Designing a minibinder against a fructose transporter subunit

The target is PTS fructose transporter subunit IIA from Oceanobacillus, or possibly one domain of it.

Target sequence: MSDKDLLKSAYISLHENLASKQAVFERIAEIAVNNHITGCKNEIINGLFQRENQSTTGFLDGFAIPHVISETVNHASVFILKNEEGIDWESLDGQETIFFIALLIPEKSQSHHLKLLSAIARLLMDEEIRQKLLQATDKEEISNLLTPAVCNR

Starting binder: QIERMIEELRKEMNKAIDEIEEEFEEKPESDDISYKDYEEAIQKIIELLRVYIKELREIKKKQ

Modelled complex:
Amino acid sequence: MSDKDLLKSAYISLHENLASKQAVFERIAEIAVNNHITGCKNEIINGLFQRENQSTTGFLDGFAIPHVISETVNHASVFILKNEEGIDWESLDGQETIFFIALLIPEKSQSHHLKLLSAIARLLMDEEIRQKLLQATDKEEISNLLTPAVCNR
Amino acid sequence: QIERMIEELRKEMNKAIDEIEEEFEEKPESDDISYKDYEEAIQKIIELLRVYIKELREIKKKQ
Repeated sequence: MSDKDLLKSAYISLHENLASKQAVFERIAEIAVNNHITGCKNEIINGLFQRENQSTTGFLDGFAIPHVISETVNHASVFILKNEEGIDWESLDGQETIFFIALLIPEKSQSHHLKLLSAIARLLMDEEIRQKLLQATDKEEISNLLTPAVCNR
Repeated sequence: QIERMIEELRKEMNKAIDEIEEEFEEKPESDDISYKDYEEAIQKIIELLRVYIKELREIKKKQ
């Protein structure tokens, strides 16, 4: 599986108007089904909730990394949702979330995908990168900013 | 001075992430325990970044 298959333009959706955690998870699962990452929309939604209910994936300064490990996922994929309004993600820093980096991970080869998460986390430690992602207005800009994390792991 | 403190904090966080990755890679991949280990590693990384933001804010308050 090529690293370029992890994040495609079709997995990036900007200017969303989602109103709830449920809507976010439904949108992620919808994109995943439409791109043949999974055939099981409800399994993905339920898995995302199961993981999120253990502890928030709210990351920092308006970012969250919702994720699920599922046998119904065909290959590892990164999805980006950028919402117009903040959604409460129970983040410990008290900020609402507008930028979602979602990870759908097959049950096999889990150790490889931990490096993907850590690469994304290190990238997001850079305030300049975070601001560019929050200000981005097109998918290609977001893809280029995230390429170091998704292609080098 | 502030920039040096921020640089040291970033180095500490990157080292801690490296250690989590190394610890996880030493575990068997085909085990049900490996699923729980993966979730624990994810949670540790998220918590480290929350600590990073908290510490960064404290450093910047002292400007």

Every structure and outcome here is a computed prediction, with no binding experiment behind it.

1. What happens on changing the binder's isoleucine 17 to glutamine? The design is predicted to bind more weakly and is set aside. Ile17, in the first helix, rests against the target's Ser118 and Arg122. The variant cannot be placed reliably, so a cost from losing that nonpolar contact is only an inference.

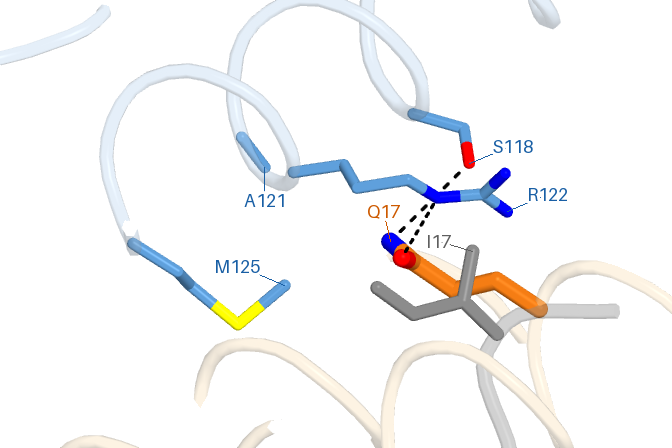
Isoleucine 17 to glutamine near target Ser118 and Arg122, with the old side chain gray, the new one orange and target residues blue. Here and below, any dashes link polar atoms that lie close in one sampled model; the text counts only contacts that most of the models share.

2. How about isoleucine 42 to leucine, in the binder's second helix? Predicted binding hardly moves, and Ile42 stays. Leucine keeps the target's Leu117 and trades His67 for Leu114, apparently an even exchange.

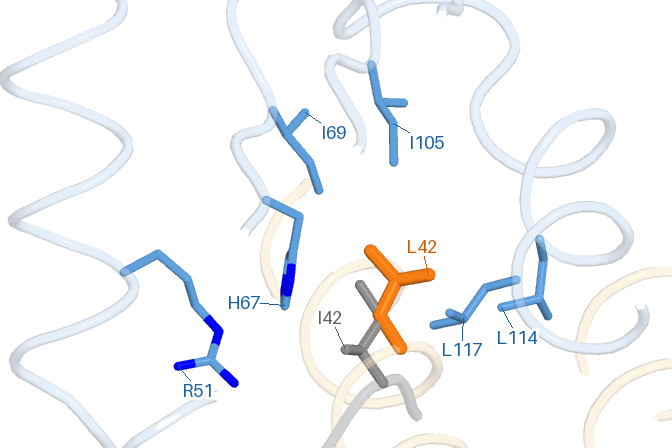
Isoleucine 42 to leucine, with target His67, Leu114 and Leu117.

3. What comes of changing tyrosine 35 to arginine and tyrosine 38 to phenylalanine? The pair is predicted to improve binding and becomes the running best. Tyr35 lay against the target's Ile69, whereas Arg35 forms a salt bridge with its Glu107. Phe38 loses target Gln110 but retains Ile69, Ile105, His113 and Leu114. The new charge pair may help, though neither edit is tested alone.

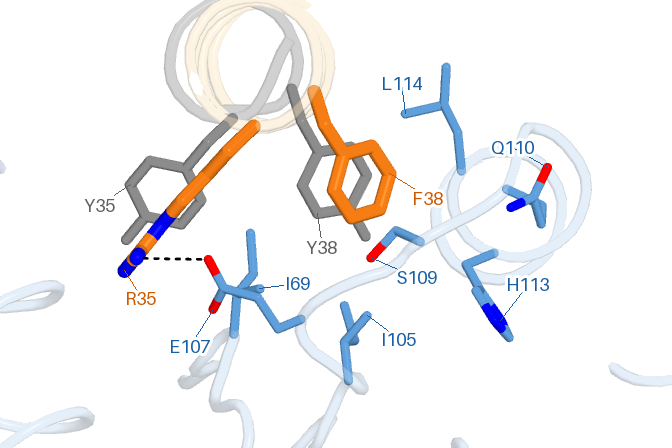
Tyrosine 35 to arginine and tyrosine 38 to phenylalanine, with target Ile69, Glu107 and Leu114.

4. What if glutamine 43 goes to isoleucine and leucine 49 to phenylalanine? The result is far inferior by the score and is dropped. Gln43 hydrogen-bonded to the target's Arg51 and Ser55, while Leu49 nestled against its Phe59, Ala121 and Leu124. No dependable pose emerges; lost hydrogen bonds or a crowded ring could be responsible.

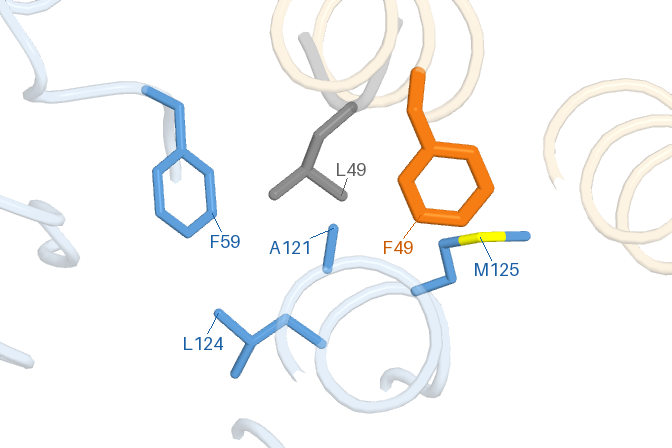
Leucine 49 to phenylalanine, overlaid on the earlier pose, near target Phe59 and Ala121.

5. Does changing glutamate 39 to aspartate and arginine 57 to leucine matter? The score is essentially level, so neither is kept. The shorter Asp39 only grazes the target's Ile69, where Glu39 made firm contact. Leu57 leans on target Asp93 but gives up arginine's salt bridges to Asp61 and Asp93, which suggests they are dispensable.

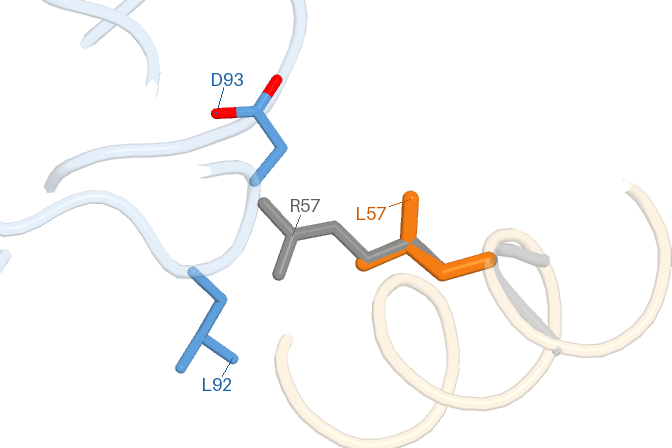
Arginine 57 to leucine near target Leu92 and Asp93, with the old binder overlaid on the new pose.

6. What about isoleucine 33 to valine, in the binder's loop? Binding is predicted to stay much the same, and Ile33 remains. Neither side chain touches the target consistently here, which probably explains the indifference.

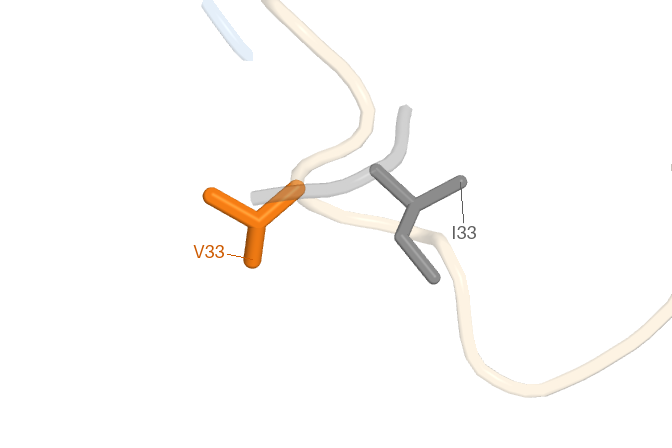
Isoleucine 33 to valine, with the old binder overlaid on the new pose and no target residue close enough to draw.

7. What follows from isoleucine 17 to glutamate with aspartate 18 to glutamate? The edits are predicted to destabilize the complex severely and are discarded. Ile17 contacted the target's Ser118 and Arg122, and Asp18 formed a salt bridge with that arginine. The variant has no trustworthy pose, but partly burying a charge at 17 could be costly even beside an arginine.

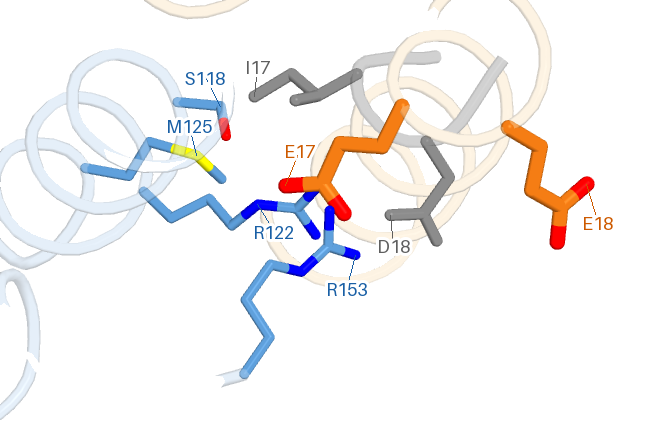
Isoleucine 17 to glutamate and aspartate 18 to glutamate, overlaid on the earlier pose, near target Ser118 and Arg122.

8. How does isoleucine 17 to glutamine fare on the current running best? It is predicted to impair binding and is not adopted. This time Gln17 can be seen hydrogen-bonding to the side chain and backbone of target Ser118 while touching Arg122. Elsewhere, the binder's Gln43 loses its bonds to target Arg51 and Ser55. New hydrogen bonds apparently need not repay a lost hydrophobic contact.

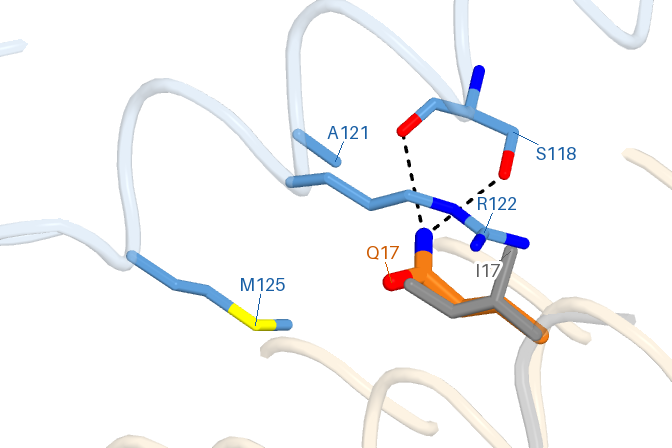
Isoleucine 17 to glutamine, with target Ser118, Ala121 and Arg122.

9. And arginine 57 to asparagine? Predicted binding is about unchanged, leaving the running best as it is. Asn57 merely brushes the target's Asp61, so the salt bridges to Asp61 and Asp93 again seem to be worth little.

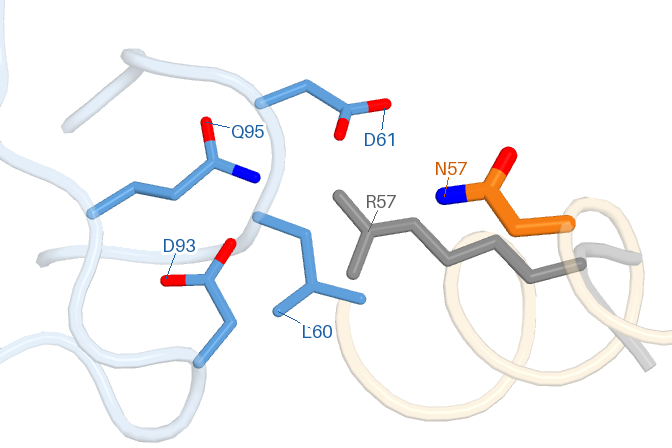
Arginine 57 to asparagine, with target Asp61 and Asp93.

10. Where do arginine 10 to tyrosine and phenylalanine 38 to leucine lead? This design is predicted to bind more tightly, and both edits carry forward. Tyr10, like the arginine, lies against the target's Met125, and its ring may suit that nonpolar neighbor. Leu38 keeps target Ile69 and Leu114, exchanging Ile105 and His113 for Ser109. The binder's Asn14 also gains a backbone hydrogen bond to target Arg122. The credit cannot be divided.

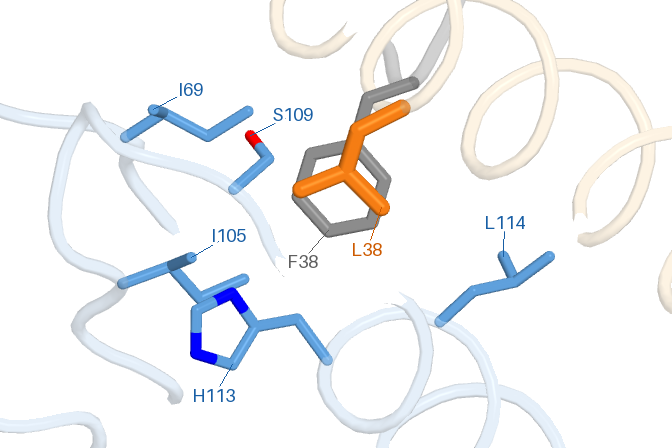
Phenylalanine 38 to leucine, with target Ile69, Ser109 and Leu114.

11. What do glutamate 39 to serine and leucine 49 to isoleucine do? They are predicted to impair binding and are left behind. Ser39 scarcely reaches the target's Ile69, which glutamate touched. Ile49 meets the same target residues as leucine, Phe59, Ala121 and Met125, but its different branching may shift the fit: the binder's Asn14 and Arg50 both lose hydrogen bonds to the target.

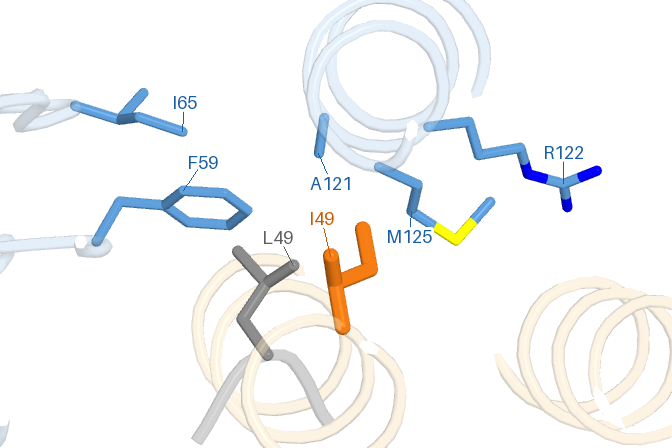
Leucine 49 to isoleucine, with target Phe59, Ala121 and Met125.

12. Suppose arginine 57 goes to methionine? The edit is predicted to stabilize the complex and joins the running best. Both side chains rest on the target's Asp93, while the binder's Tyr52 and Lys54 gain contacts with target Phe59 and Leu92, respectively. Leucine and asparagine brought no gain in an earlier design, so removing the charge is an insufficient explanation, and the contacts leave the cause unclear.

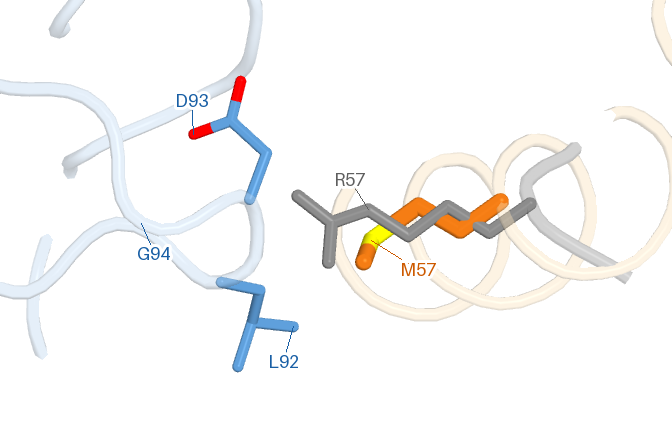
Arginine 57 to methionine, with target Leu92 and Asp93.

13. What is the effect of leucine 38 to tyrosine with leucine 49 to asparagine? Binding is predicted to be much weaker, so both leucines stay. Tyr38 trades target Ser109 for Ile105 and hydrogen-bonds to the backbone of His113. Asn49 keeps target Phe59 but loses Ala121 and Met125. A polar amide in that hydrophobic patch is the likelier culprit, though it is not isolated.

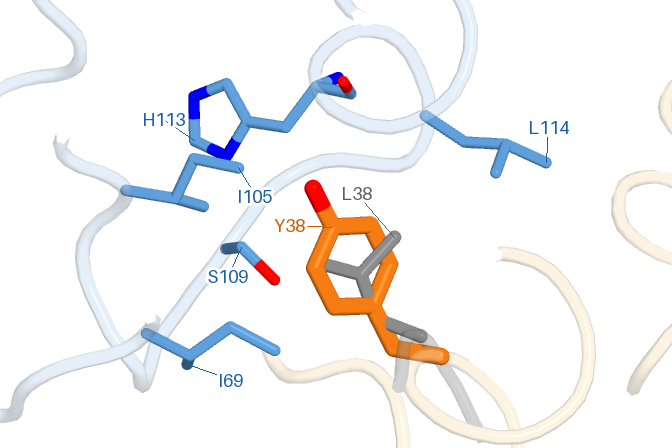
Leucine 38 to tyrosine, with target Ile69, Ile105 and His113.

14. How does the binder take tyrosine 10 to aspartate and isoleucine 20 to proline? By the score it is far inferior, and the running best stands. Tyr10 covered the target's Met125, while Ile20 only skimmed its Leu114. The variant's placement is uncertain. Proline may disrupt the first helix, and aspartate is a poor partner for methionine.

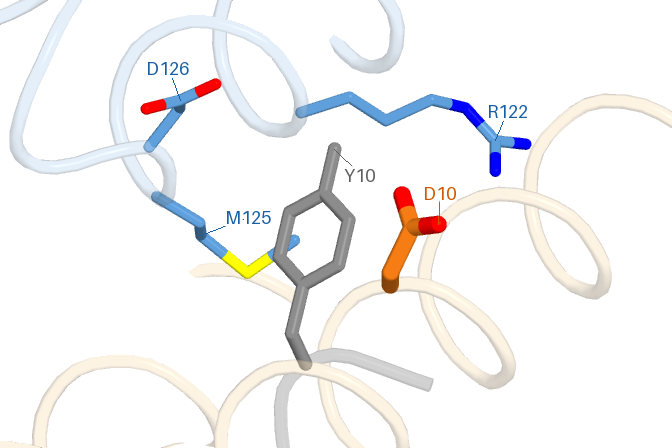
Tyrosine 10 to aspartate, overlaid on the earlier pose, near target Met125 and Asp126.

15. What of methionine 13 to glutamine and glutamate 39 to glutamine? The pair is predicted to destabilize the complex and is not retained. Position 13 still touches the target's Met125 and position 39 its Ile69, so the contacts do not explain the loss. Glutamine may simply be too polar beside that methionine.

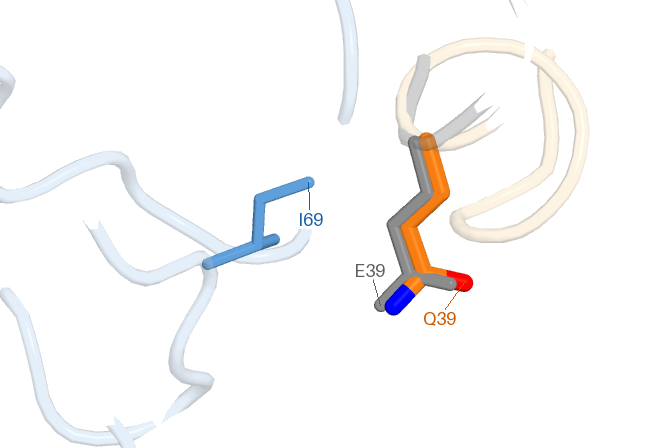
Glutamate 39 to glutamine, with target Ile69.

16. What happens with glutamate 21 to leucine and isoleucine 53 to tryptophan? Predicted binding is greatly impaired, and both are rejected. Leu21 adds contacts with the target's Leu114 and Lys115 but forfeits a hydrogen bond to its Ser118 and a salt bridge to its Arg122. Trp53 keeps target Leu60 and Leu92 but swaps Phe59 for Asp93, perhaps because it is too bulky. Either edit could account for the drop.

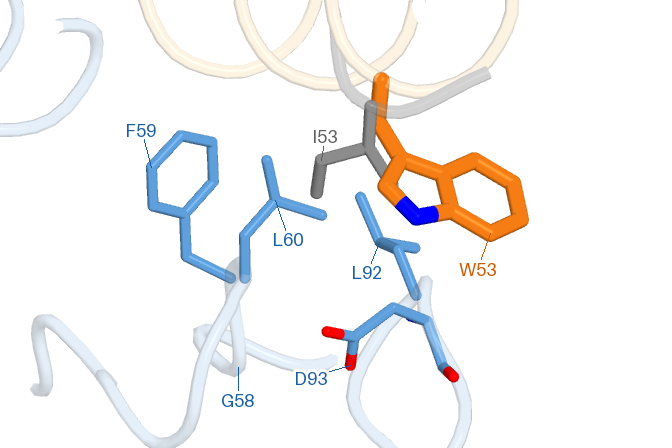
Isoleucine 53 to tryptophan, with target Phe59, Leu60, Leu92 and Asp93.

17. Does tyrosine 52 to phenylalanine make a difference? The score is about the same, and Tyr52 stays. The ring still meets the target's Phe59, Leu60 and Met125, losing only the hydrogen bond to the Met125 backbone. The hydroxyl seems to add little.

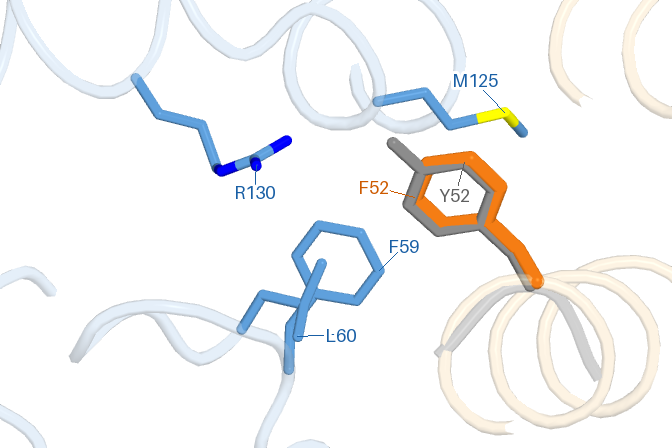
Tyrosine 52 to phenylalanine, with target Phe59, Leu60 and Met125.

18. What results from glutamate 21 to aspartate and glutamate 25 to aspartate? The design is predicted to bind far more weakly and is set aside. Asp21 still bonds to the target's Ser118 and Arg122, though it no longer nestles against the serine, and Asp25 keeps the salt bridge to target Lys115. Elsewhere, the binder's Leu38 and Gln43 lose contacts. Shorter side chains may pull the binder out of position, and aspartate also favors helices less.

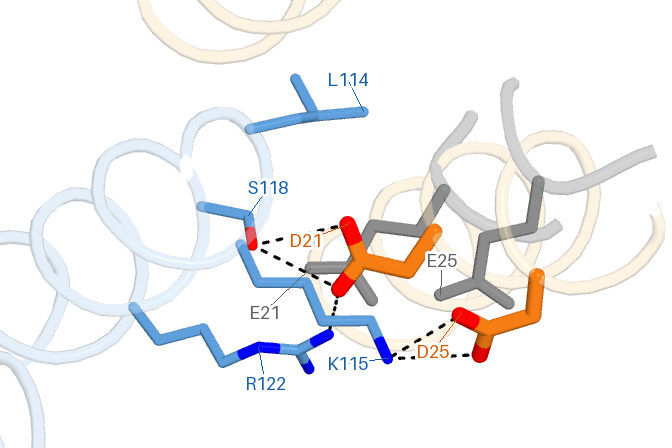
Glutamate 21 to aspartate and glutamate 25 to aspartate, with target Lys115, Ser118 and Arg122.

The best design overall comes from step 12. It carries Tyr10, Arg35, Leu38 and Met57, has a confidently modelled interface, and is far superior to the start by the score.

Final binder: QIERMIEELYKEMNKAIDEIEEEFEEKPESDDISRKDLEEAIQKIIELLRVYIKELMEIKKKQ

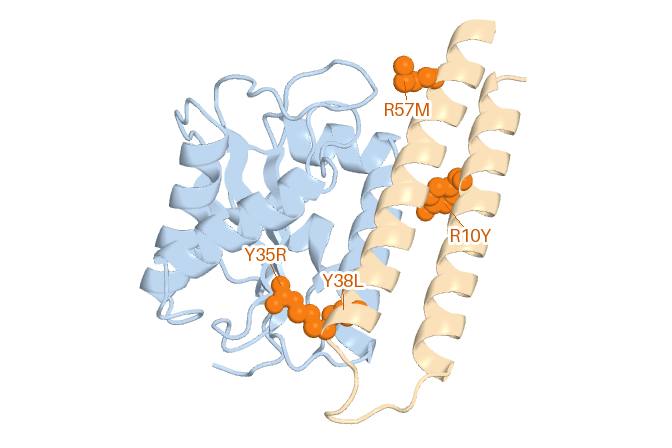
The final complex, with the target pale blue, the binder pale orange and the changed side chains as orange spheres.

So what does this target want? The predictions favor hydrophobic side chains of moderate size along the binder's second helix: Leu38 and isoleucine or leucine at 42 against the target's Leu114 and Leu117 region, and Leu49 and Ile53 around its Phe59. An aromatic ring at 52, together with Tyr10 and Met13, surrounds target Met125. Ile17 against target Arg122 and Met57 beside target Asp93 have support from single edits.

The favored design also pairs charges, with binder Asp18 and Glu21 meeting target Arg122, Glu25 meeting Lys115, and Arg35 meeting Glu107, while binder Gln43 hydrogen-bonds to target Arg51. The predictions argue against a polar residue at 17. Less certainly, since these edits came in pairs, they discourage polar residues at 13 and 49, large rings at 49 and 53, shorter acids at 21 and 25, and proline in the first helix.